# Designing an antibody Fv against a nucleotidyltransferase domain-containing protein

The target is a bacterial nucleotidyltransferase domain-containing protein: MDNIPDSVREVINNYLKSLEAHHIRIRKMVLFGSYVAGKADEWSDIDVALVSDDFEGDWFKDRNRIRRLTLATDNRLSPVPYRPESLLAPDPFFKNILETGIAI

The starting Fv, numbered sequentially along each chain: VH: QVQLQQSGAEVKKPGSSVKVSCKASGGSFNLHAISWVRQAPGQGLEWMGGIINSRGTTNYAQKFQGRVTITADESTSTAYMELSSLRSEDTAVYYCAQIDLSDLSLIYWGKGTLVTVSS VL: SYVLTQPPSASGTPGQRVAISCSGSNSNHGFLFAHWYQQLPGAAPKLLIYSDNTRASGVPDRFSGSNSGTSASLAISRLQSEDEADYYCAAVDFVNSTLVFGGGTKVTVL

Predicted starting complex, target first:
Amino acid sequence: MDNIPDSVREVINNYLKSLEAHHIRIRKMVLFGSYVAGKADEWSDIDVALVSDDFEGDWFKDRNRIRRLTLATDNRLSPVPYRPESLLAPDPFFKNILETGIAI
Amino acid sequence: QVQLQQSGAEVKKPGSSVKVSCKASGGSFNLHAISWVRQAPGQGLEWMGGIINSRGTTNYAQKFQGRVTITADESTSTAYMELSSLRSEDTAVYYCAQIDLSDLSLIYWGKGTLVTVSS
Amino acid sequence: SYVLTQPPSASGTPGQRVAISCSGSNSNHGFLFAHWYQQLPGAAPKLLIYSDNTRASGVPDRFSGSNSGTSASLAISRLQSEDEADYYCAAVDFVNSTLVFGGGTKVTVL
């Protein structure tokens, strides 16, 4: 958290509030990508893995469900939705996120 | 409510294998995930691994990798845990427990299967 | 490897409050969910508290849980003789994609 700009923290907080207001409780969020790699600038995507049991587990449906909330919050947000059981059986992409990312 | 019925106690010699069964009832098997947890006499709980039936995946604790195999049979609603190359240190009660996929808690537990390894 | 550390024992007299700590060694992710299990003498464990602070069905409201990120706590208020048991915390090891138990805490009612 110390390396994350205050403006990005505010975007993340507003996003979590919006998701919760629409009945999607985020149990864990993991920041990854350029902000973790130390390469972020003002144009960089805010890459976040979202863990919630309110997701169905269908990537297309879950992303579509949150698409309007994501765009309404900040167009840099790039969410990847996961159900909790993916923590025990991660795909290779999620495994890399879990190994290298920063939990929020 | 899911009920988990485990196979009976076993006595095994070192170097052999044991296969413990865990039959689930009271729910859809394809909505369940099963963990195996053991407890040696006087010791704490130790997670061995699990199977997430809806995804057809297995996961094992590093300590047991290579010696444990967890499988499931949907037609009988039964999960199995096989532990090979048994040693006296493997003497324990072996529990199956259902994983709740909403938060990964172990919501329902079998009564346990005592496995004794002695020469 | 991810380790959950609990005190080996705790005690109190009937009516008192006992708290059990559970400290995790995960540096990047902390606790996702802290779960607590009760094991009465001679019995299988049972789920007591799940998702940090939610009581399992049939668990009295004198049991409560909390999670501060890297540490979780189970509290037993109005301690009763039937609360004498072993208590285990559990969490996910994100790096190894495994579940992990704490070493357990034996609660004695004096």

Nothing here is measured in a laboratory; all structures and effects on binding are a model's predictions.

## The CDR3 loops and their neighbours

Problem 1. What follows from L to M at heavy position 104, N to L at light position 28 and F to I at light position 94?

Solution. The variant greatly underperforms the start in silico. Originally, heavy L104 lies against target P84, E85, L87 and L88, light F94 meets target K28 and L87, and light N28 pairs backbones with target A103. The variant cannot be placed reliably, so the cause is unclear. The start remains the working design until a step outperforms it.

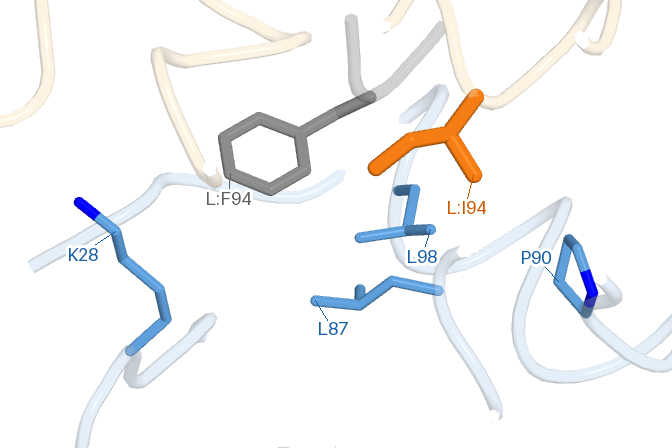
F to I at light position 94, with the old side chain gray, the new orange, and target K28, L87, P90 and L98 blue. Here and below, any dashes link polar atoms that lie close in one sampled model; only those that persist from model to model count as bonds in the text.

Problem 2. What about S to N at heavy position 102 with F to Y at light position 33?

Solution. This pair is predicted to stabilize the complex and enters the working design. Heavy N102 keeps serine's contact with target D53 and adds a hydrogen bond to target R83, while either ring at light 33 rests on target R27. The amide's longer reach plausibly helps, though neither substitution is tested alone.

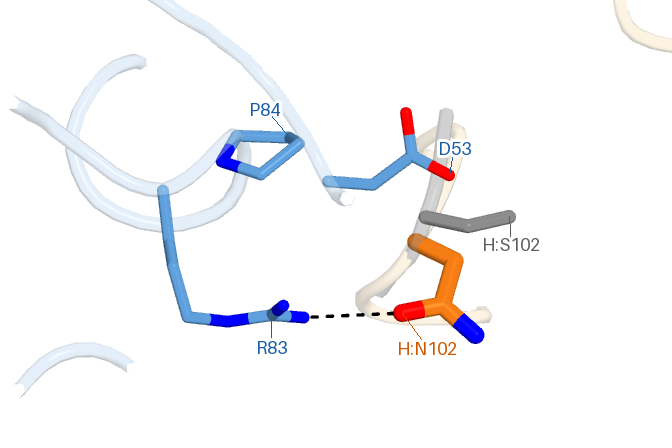
S to N at heavy position 102, near target D53, R83 and P84.

Problem 3. How do A to G at heavy position 33, F to E at light position 94 and S to A at light position 97 fare?

Solution. They underperform in silico. Light E94 forms a salt bridge with target K28 but leaves target L87, and light A97 lacks the hydroxyl that bonded to that leucine's backbone. Heavy 33 has no steady contact either way. Elsewhere, heavy R55 loses its bonds to target E85 and S86.

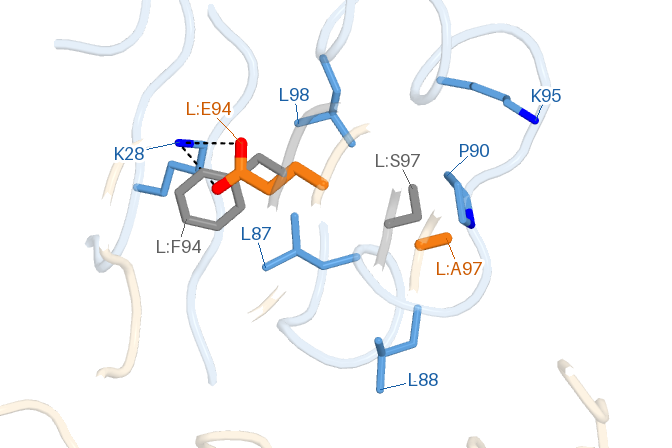
S to A at light position 97 and F to E at light position 94, near target K28, L87 and P90.

Problem 4. What if F to E at light position 94 instead accompanies I to L at heavy position 99 and D to E at heavy position 103?

Solution. The step is predicted to destabilize the complex. Light E94 pairs with target K28, and heavy L99 gains contact with target L88. However, heavy E103 brings negative charge near target D53, and light L32 loses target R27 and K28. Repulsion and lost packing may outweigh the salt bridge.

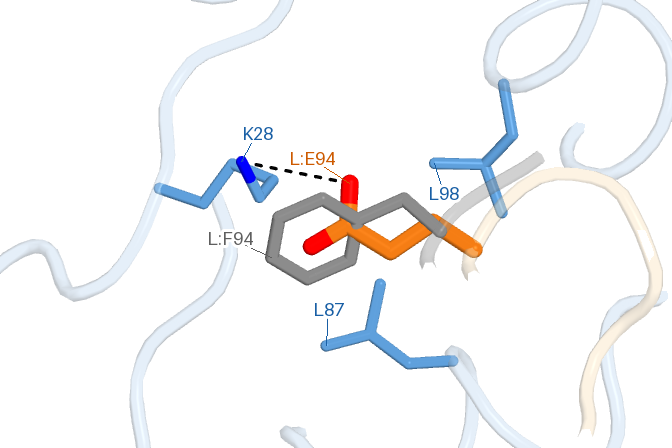
F to E at light position 94, near target K28, L87 and L98.

Problem 5. What comes of L to N at heavy position 104, G to S at light position 30 and Y to D at light position 33?

Solution. The design underperforms by a wide margin in silico, with no dependable pose. Light G30 had no steady contact, but heavy L104 covered target P84, L87 and L88, and light Y33 lay against target R27. Small polar replacements probably suit these packing roles poorly.

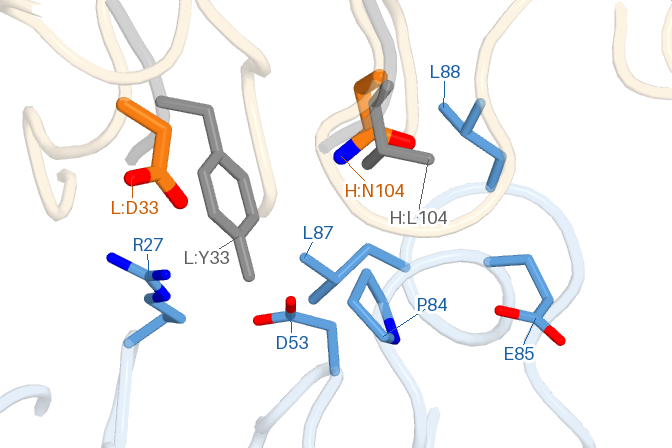
L to N at heavy position 104 and Y to D at light position 33, overlaid on the earlier pose near target R27, P84 and L88.

Problem 6. What about N to G at heavy position 59, L to Y at heavy position 104 and G to K at light position 30?

Solution. Strong destabilization is predicted, and the binding geometry is uncertain. Glycine removes the heavy N59 amide, which bonded to the backbone of target L88, and tyrosine may crowd the site of heavy L104. The effect of lysine at the previously unengaged light 30 is unknown.

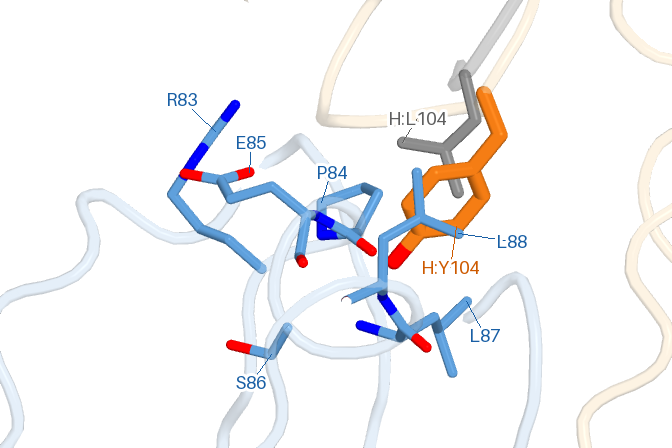
L to Y at heavy position 104, overlaid on the earlier pose near target P84, L87 and L88.

## Around target R27, K28 and R83

Problem 7. In the light chain, what do H to S at position 29, Y to W at position 33 and F to L at position 94 do?

Solution. They roughly match the working design in silico and are not kept. Light 29 gives up only a glancing contact with target K28, light W33 reaches target P84 as well as R27, and light L94 still meets target K28 and L87. An aromatic ring seems dispensable at light 94.

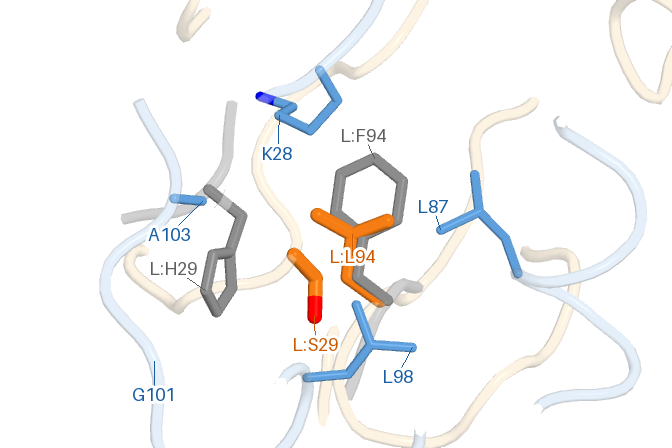
F to L at light position 94 and H to S at light position 29, near target K28, L87 and L98.

Problem 8. How do N to Q at heavy position 102, V to H at light position 95 and L to Y at light position 99 compare?

Solution. They greatly underperform in silico. Heavy Q102 trades the contacts with target D53 and R83 for a backbone hydrogen bond to target R27. Light Y99 only grazes target L88, where leucine sat closely. Light H95 gains contact with target E99, apparently without compensating.

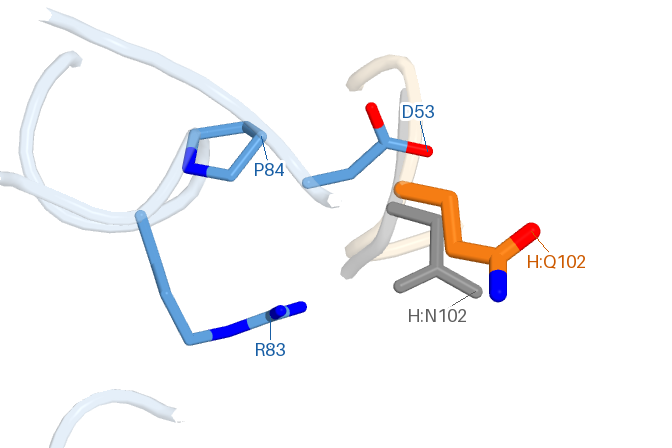
N to Q at heavy position 102, near target D53, R83 and P84.

Problem 9. What results from I to M at heavy position 52, N to D at heavy position 102 and S to D at light position 97?

Solution. The model predicts a far less stable complex and cannot settle its geometry. Heavy I52 only brushed target A89, but heavy N102 adjoined target D53, and light S97 bonded to the backbone of target L87. New carboxylates may be repelled at the former site and poorly solvated at the latter.

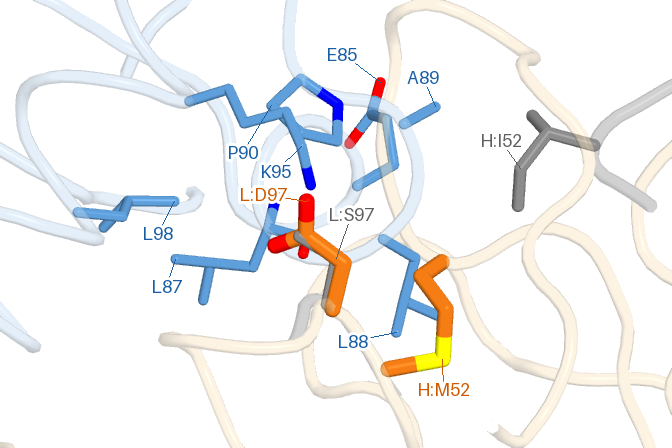
S to D at light position 97 and I to M at heavy position 52, overlaid on the earlier pose near target L88, A89 and P90.

Problem 10. What about I to L at heavy position 99, L to I at heavy position 101 and L to F at light position 32?

Solution. This step outperforms the working design in silico, and all three substitutions carry forward. Light F32 retains target R27, K28 and L87 while reaching V51 and P84. Heavy L99 settles against target L88, and heavy I101 stays on target E85. Fuller nonpolar packing is a likely shared explanation.

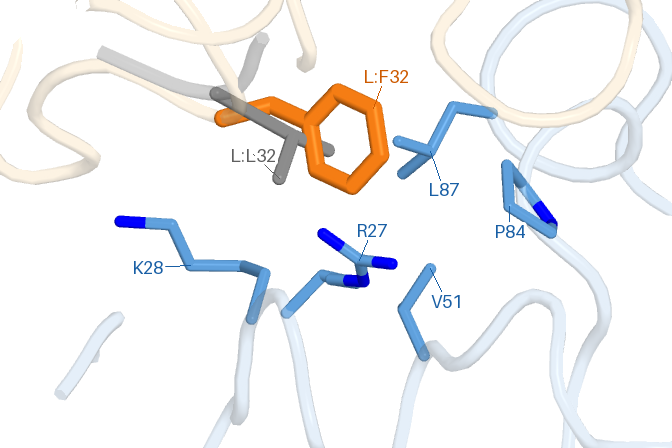
L to F at light position 32, near target R27, K28, V51, P84 and L87.

## The light-chain loops

Problem 11. What happens with light-chain F to Y at position 94, S to V at position 97 and L to V at position 99?

Solution. These are predicted to destabilize the complex severely. Previously, light F94 met target K28 and L87, light S97 met target L88 and P90, and light L99 met target L88. An added hydroxyl or branching near the backbone may fit badly, but there is no trustworthy structure to show it.

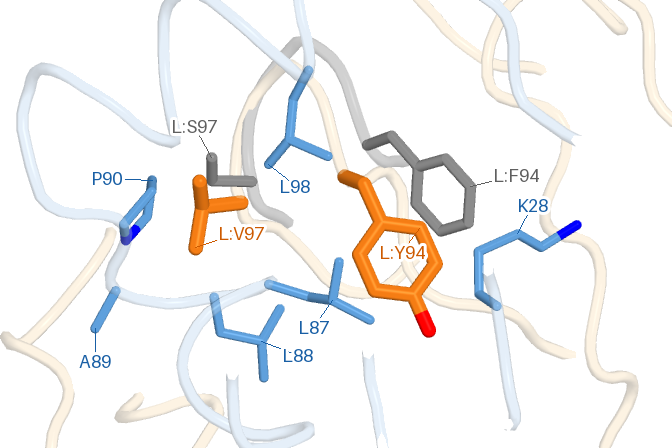
F to Y at light position 94 and S to V at light position 97, overlaid on the earlier pose near target K28, L87 and P90.

Problem 12. And with light-chain F to I at position 31, V to L at position 95 and T to S at position 98?

Solution. The trio is predicted to stabilize the complex and joins the working design. The longer light L95 rests on target E99, which valine hardly reached. Light 31 loses its backbone bond to target K28, while light 98 still skims target L88. New hydrogen bonds join light N28 to the backbone of target G101 and A103, and light H29 to target K28, so some benefit may be indirect.

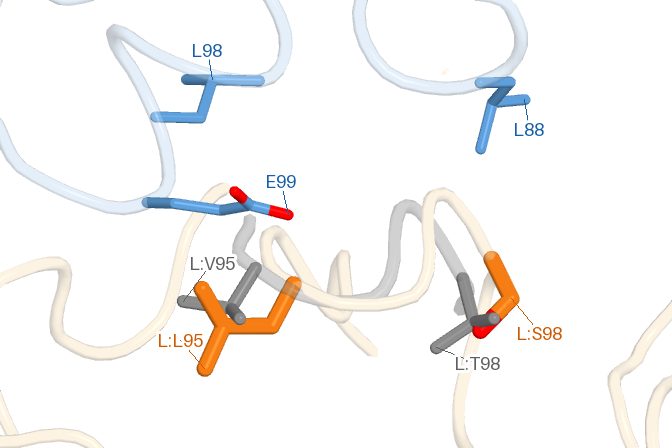
V to L at light position 95 and T to S at light position 98, near target L88, L98 and E99.

Problem 13. What do light-chain F to I at position 32, Y to F at position 33 and S to D at position 97 bring?

Solution. The variant underperforms sharply in silico. Light I32 keeps target K28 but loses R27 and L87, and light F33 lacks tyrosine's hydrogen bond to target R27. Light D97 gains a salt bridge to target K95, while heavy R55 loses its own to target E85. The losses appear to dominate.

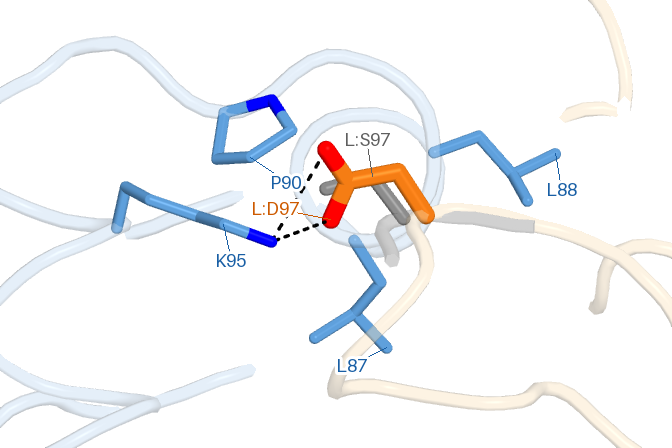
S to D at light position 97, near target L88, P90 and K95.

## Around target E85 and K28

Problem 14. How do I to L at heavy position 101, F to S at light position 32 and F to I at light position 94 fare?

Solution. Predicted stability is essentially unchanged, so the working design stands. Light S32 swaps the ring's packing for a hydrogen bond to target K28. Heavy L101 adds a backbone bond to target R83, and light I94 extends to target L98. These gains may offset bonds lost by light N28 and H29.

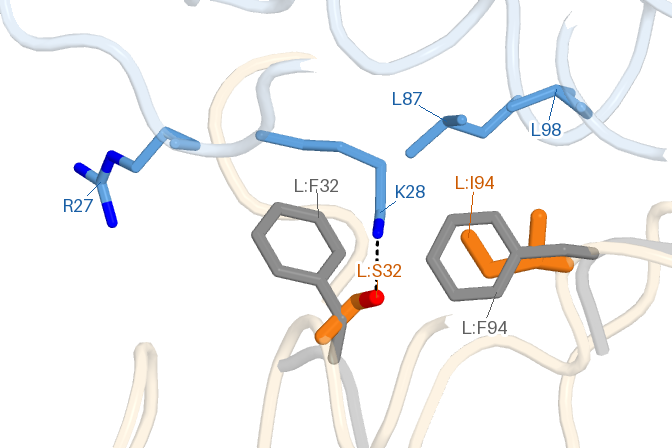
F to I at light position 94 and F to S at light position 32, near target R27, K28, L87 and L98.

Problem 15. What if I to L at heavy position 101 comes with N to R at heavy position 102 and H to E at light position 29?

Solution. A large destabilization is predicted. Heavy L101 stays on target E85, but heavy R102 loses the hydrogen bond to target R83. Light E29 keeps none of histidine's contacts with target K28, L98 and A103. Opposite charge alone seems a poor substitute for well-placed hydrogen bonds.

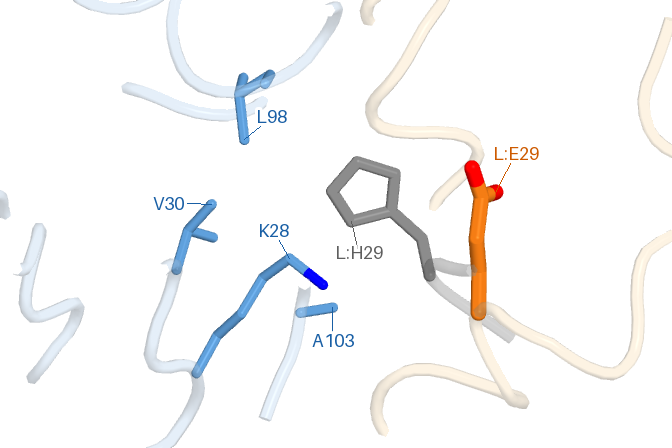
H to E at light position 29, near target K28, V30, L98 and A103.

Problem 16. What follows from I to K at heavy position 101, L to V at heavy position 104 and L to F at light position 99?

Solution. In silico, this variant greatly underperforms. Heavy K101 places positive charge near target R83, the shorter heavy V104 loses target E85 and L87, and light F99 scarcely reaches target L88. Heavy R55 also releases target E85 and S86. Any of these could contribute.

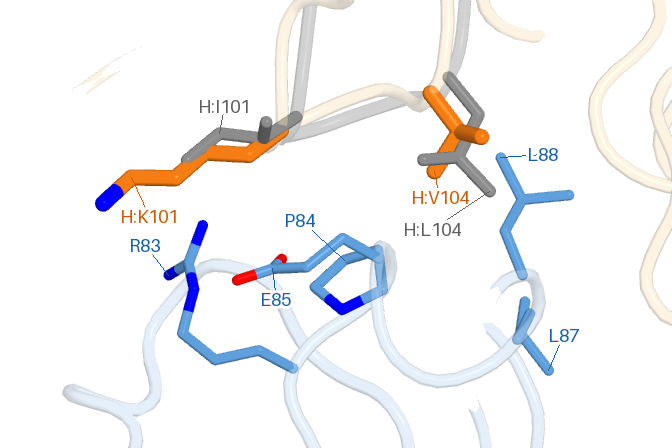
L to V at heavy position 104 and I to K at heavy position 101, near target R83, E85 and L87.

## The whole interface

The best design comes from step 12, includes the substitutions of steps 2 and 10, and far outperforms the start in silico: VH: QVQLQQSGAEVKKPGSSVKVSCKASGGSFNLHAISWVRQAPGQGLEWMGGIINSRGTTNYAQKFQGRVTITADESTSTAYMELSSLRSEDTAVYYCAQLDINDLSLIYWGKGTLVTVSS VL: SYVLTQPPSASGTPGQRVAISCSGSNSNHGIFYAHWYQQLPGAAPKLLIYSDNTRASGVPDRFSGSNSGTSASLAISRLQSEDEADYYCAAVDFLNSSLVFGGGTKVTVL

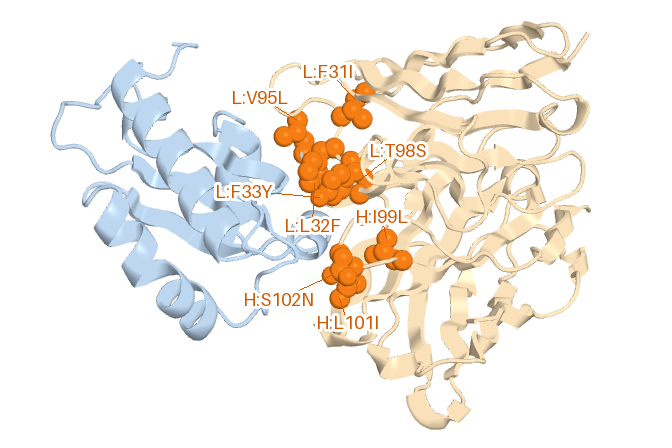
The final complex, target pale blue and binder pale orange, with side chains that differ from the start as orange spheres.

Because substitutions always come in groups, each preference is an inference. The predictions favor closely fitted nonpolar side chains over target P84, L87 and L88: leucine at heavy 104 and light 99, and phenylalanine at light 94, where leucine or isoleucine can also serve. Small serine suits light 97, and leucine at light 95 reaches target E99.

Around this patch, they favor heavy N102 against target D53 and R83, heavy R55 against target E85 and S86, and heavy N59 at the backbone of target L88. Aromatic rings at light 32 and 33 suit target R27, though serine at light 32 can be tolerated. Light N28 and H29 supply hydrogen bonds nearby.

The predictions disfavor resizing heavy 104 or light 99, acids at light 94 or 97, like charges beside target D53 or R83, and salt bridges gained at the expense of existing packing and hydrogen bonds.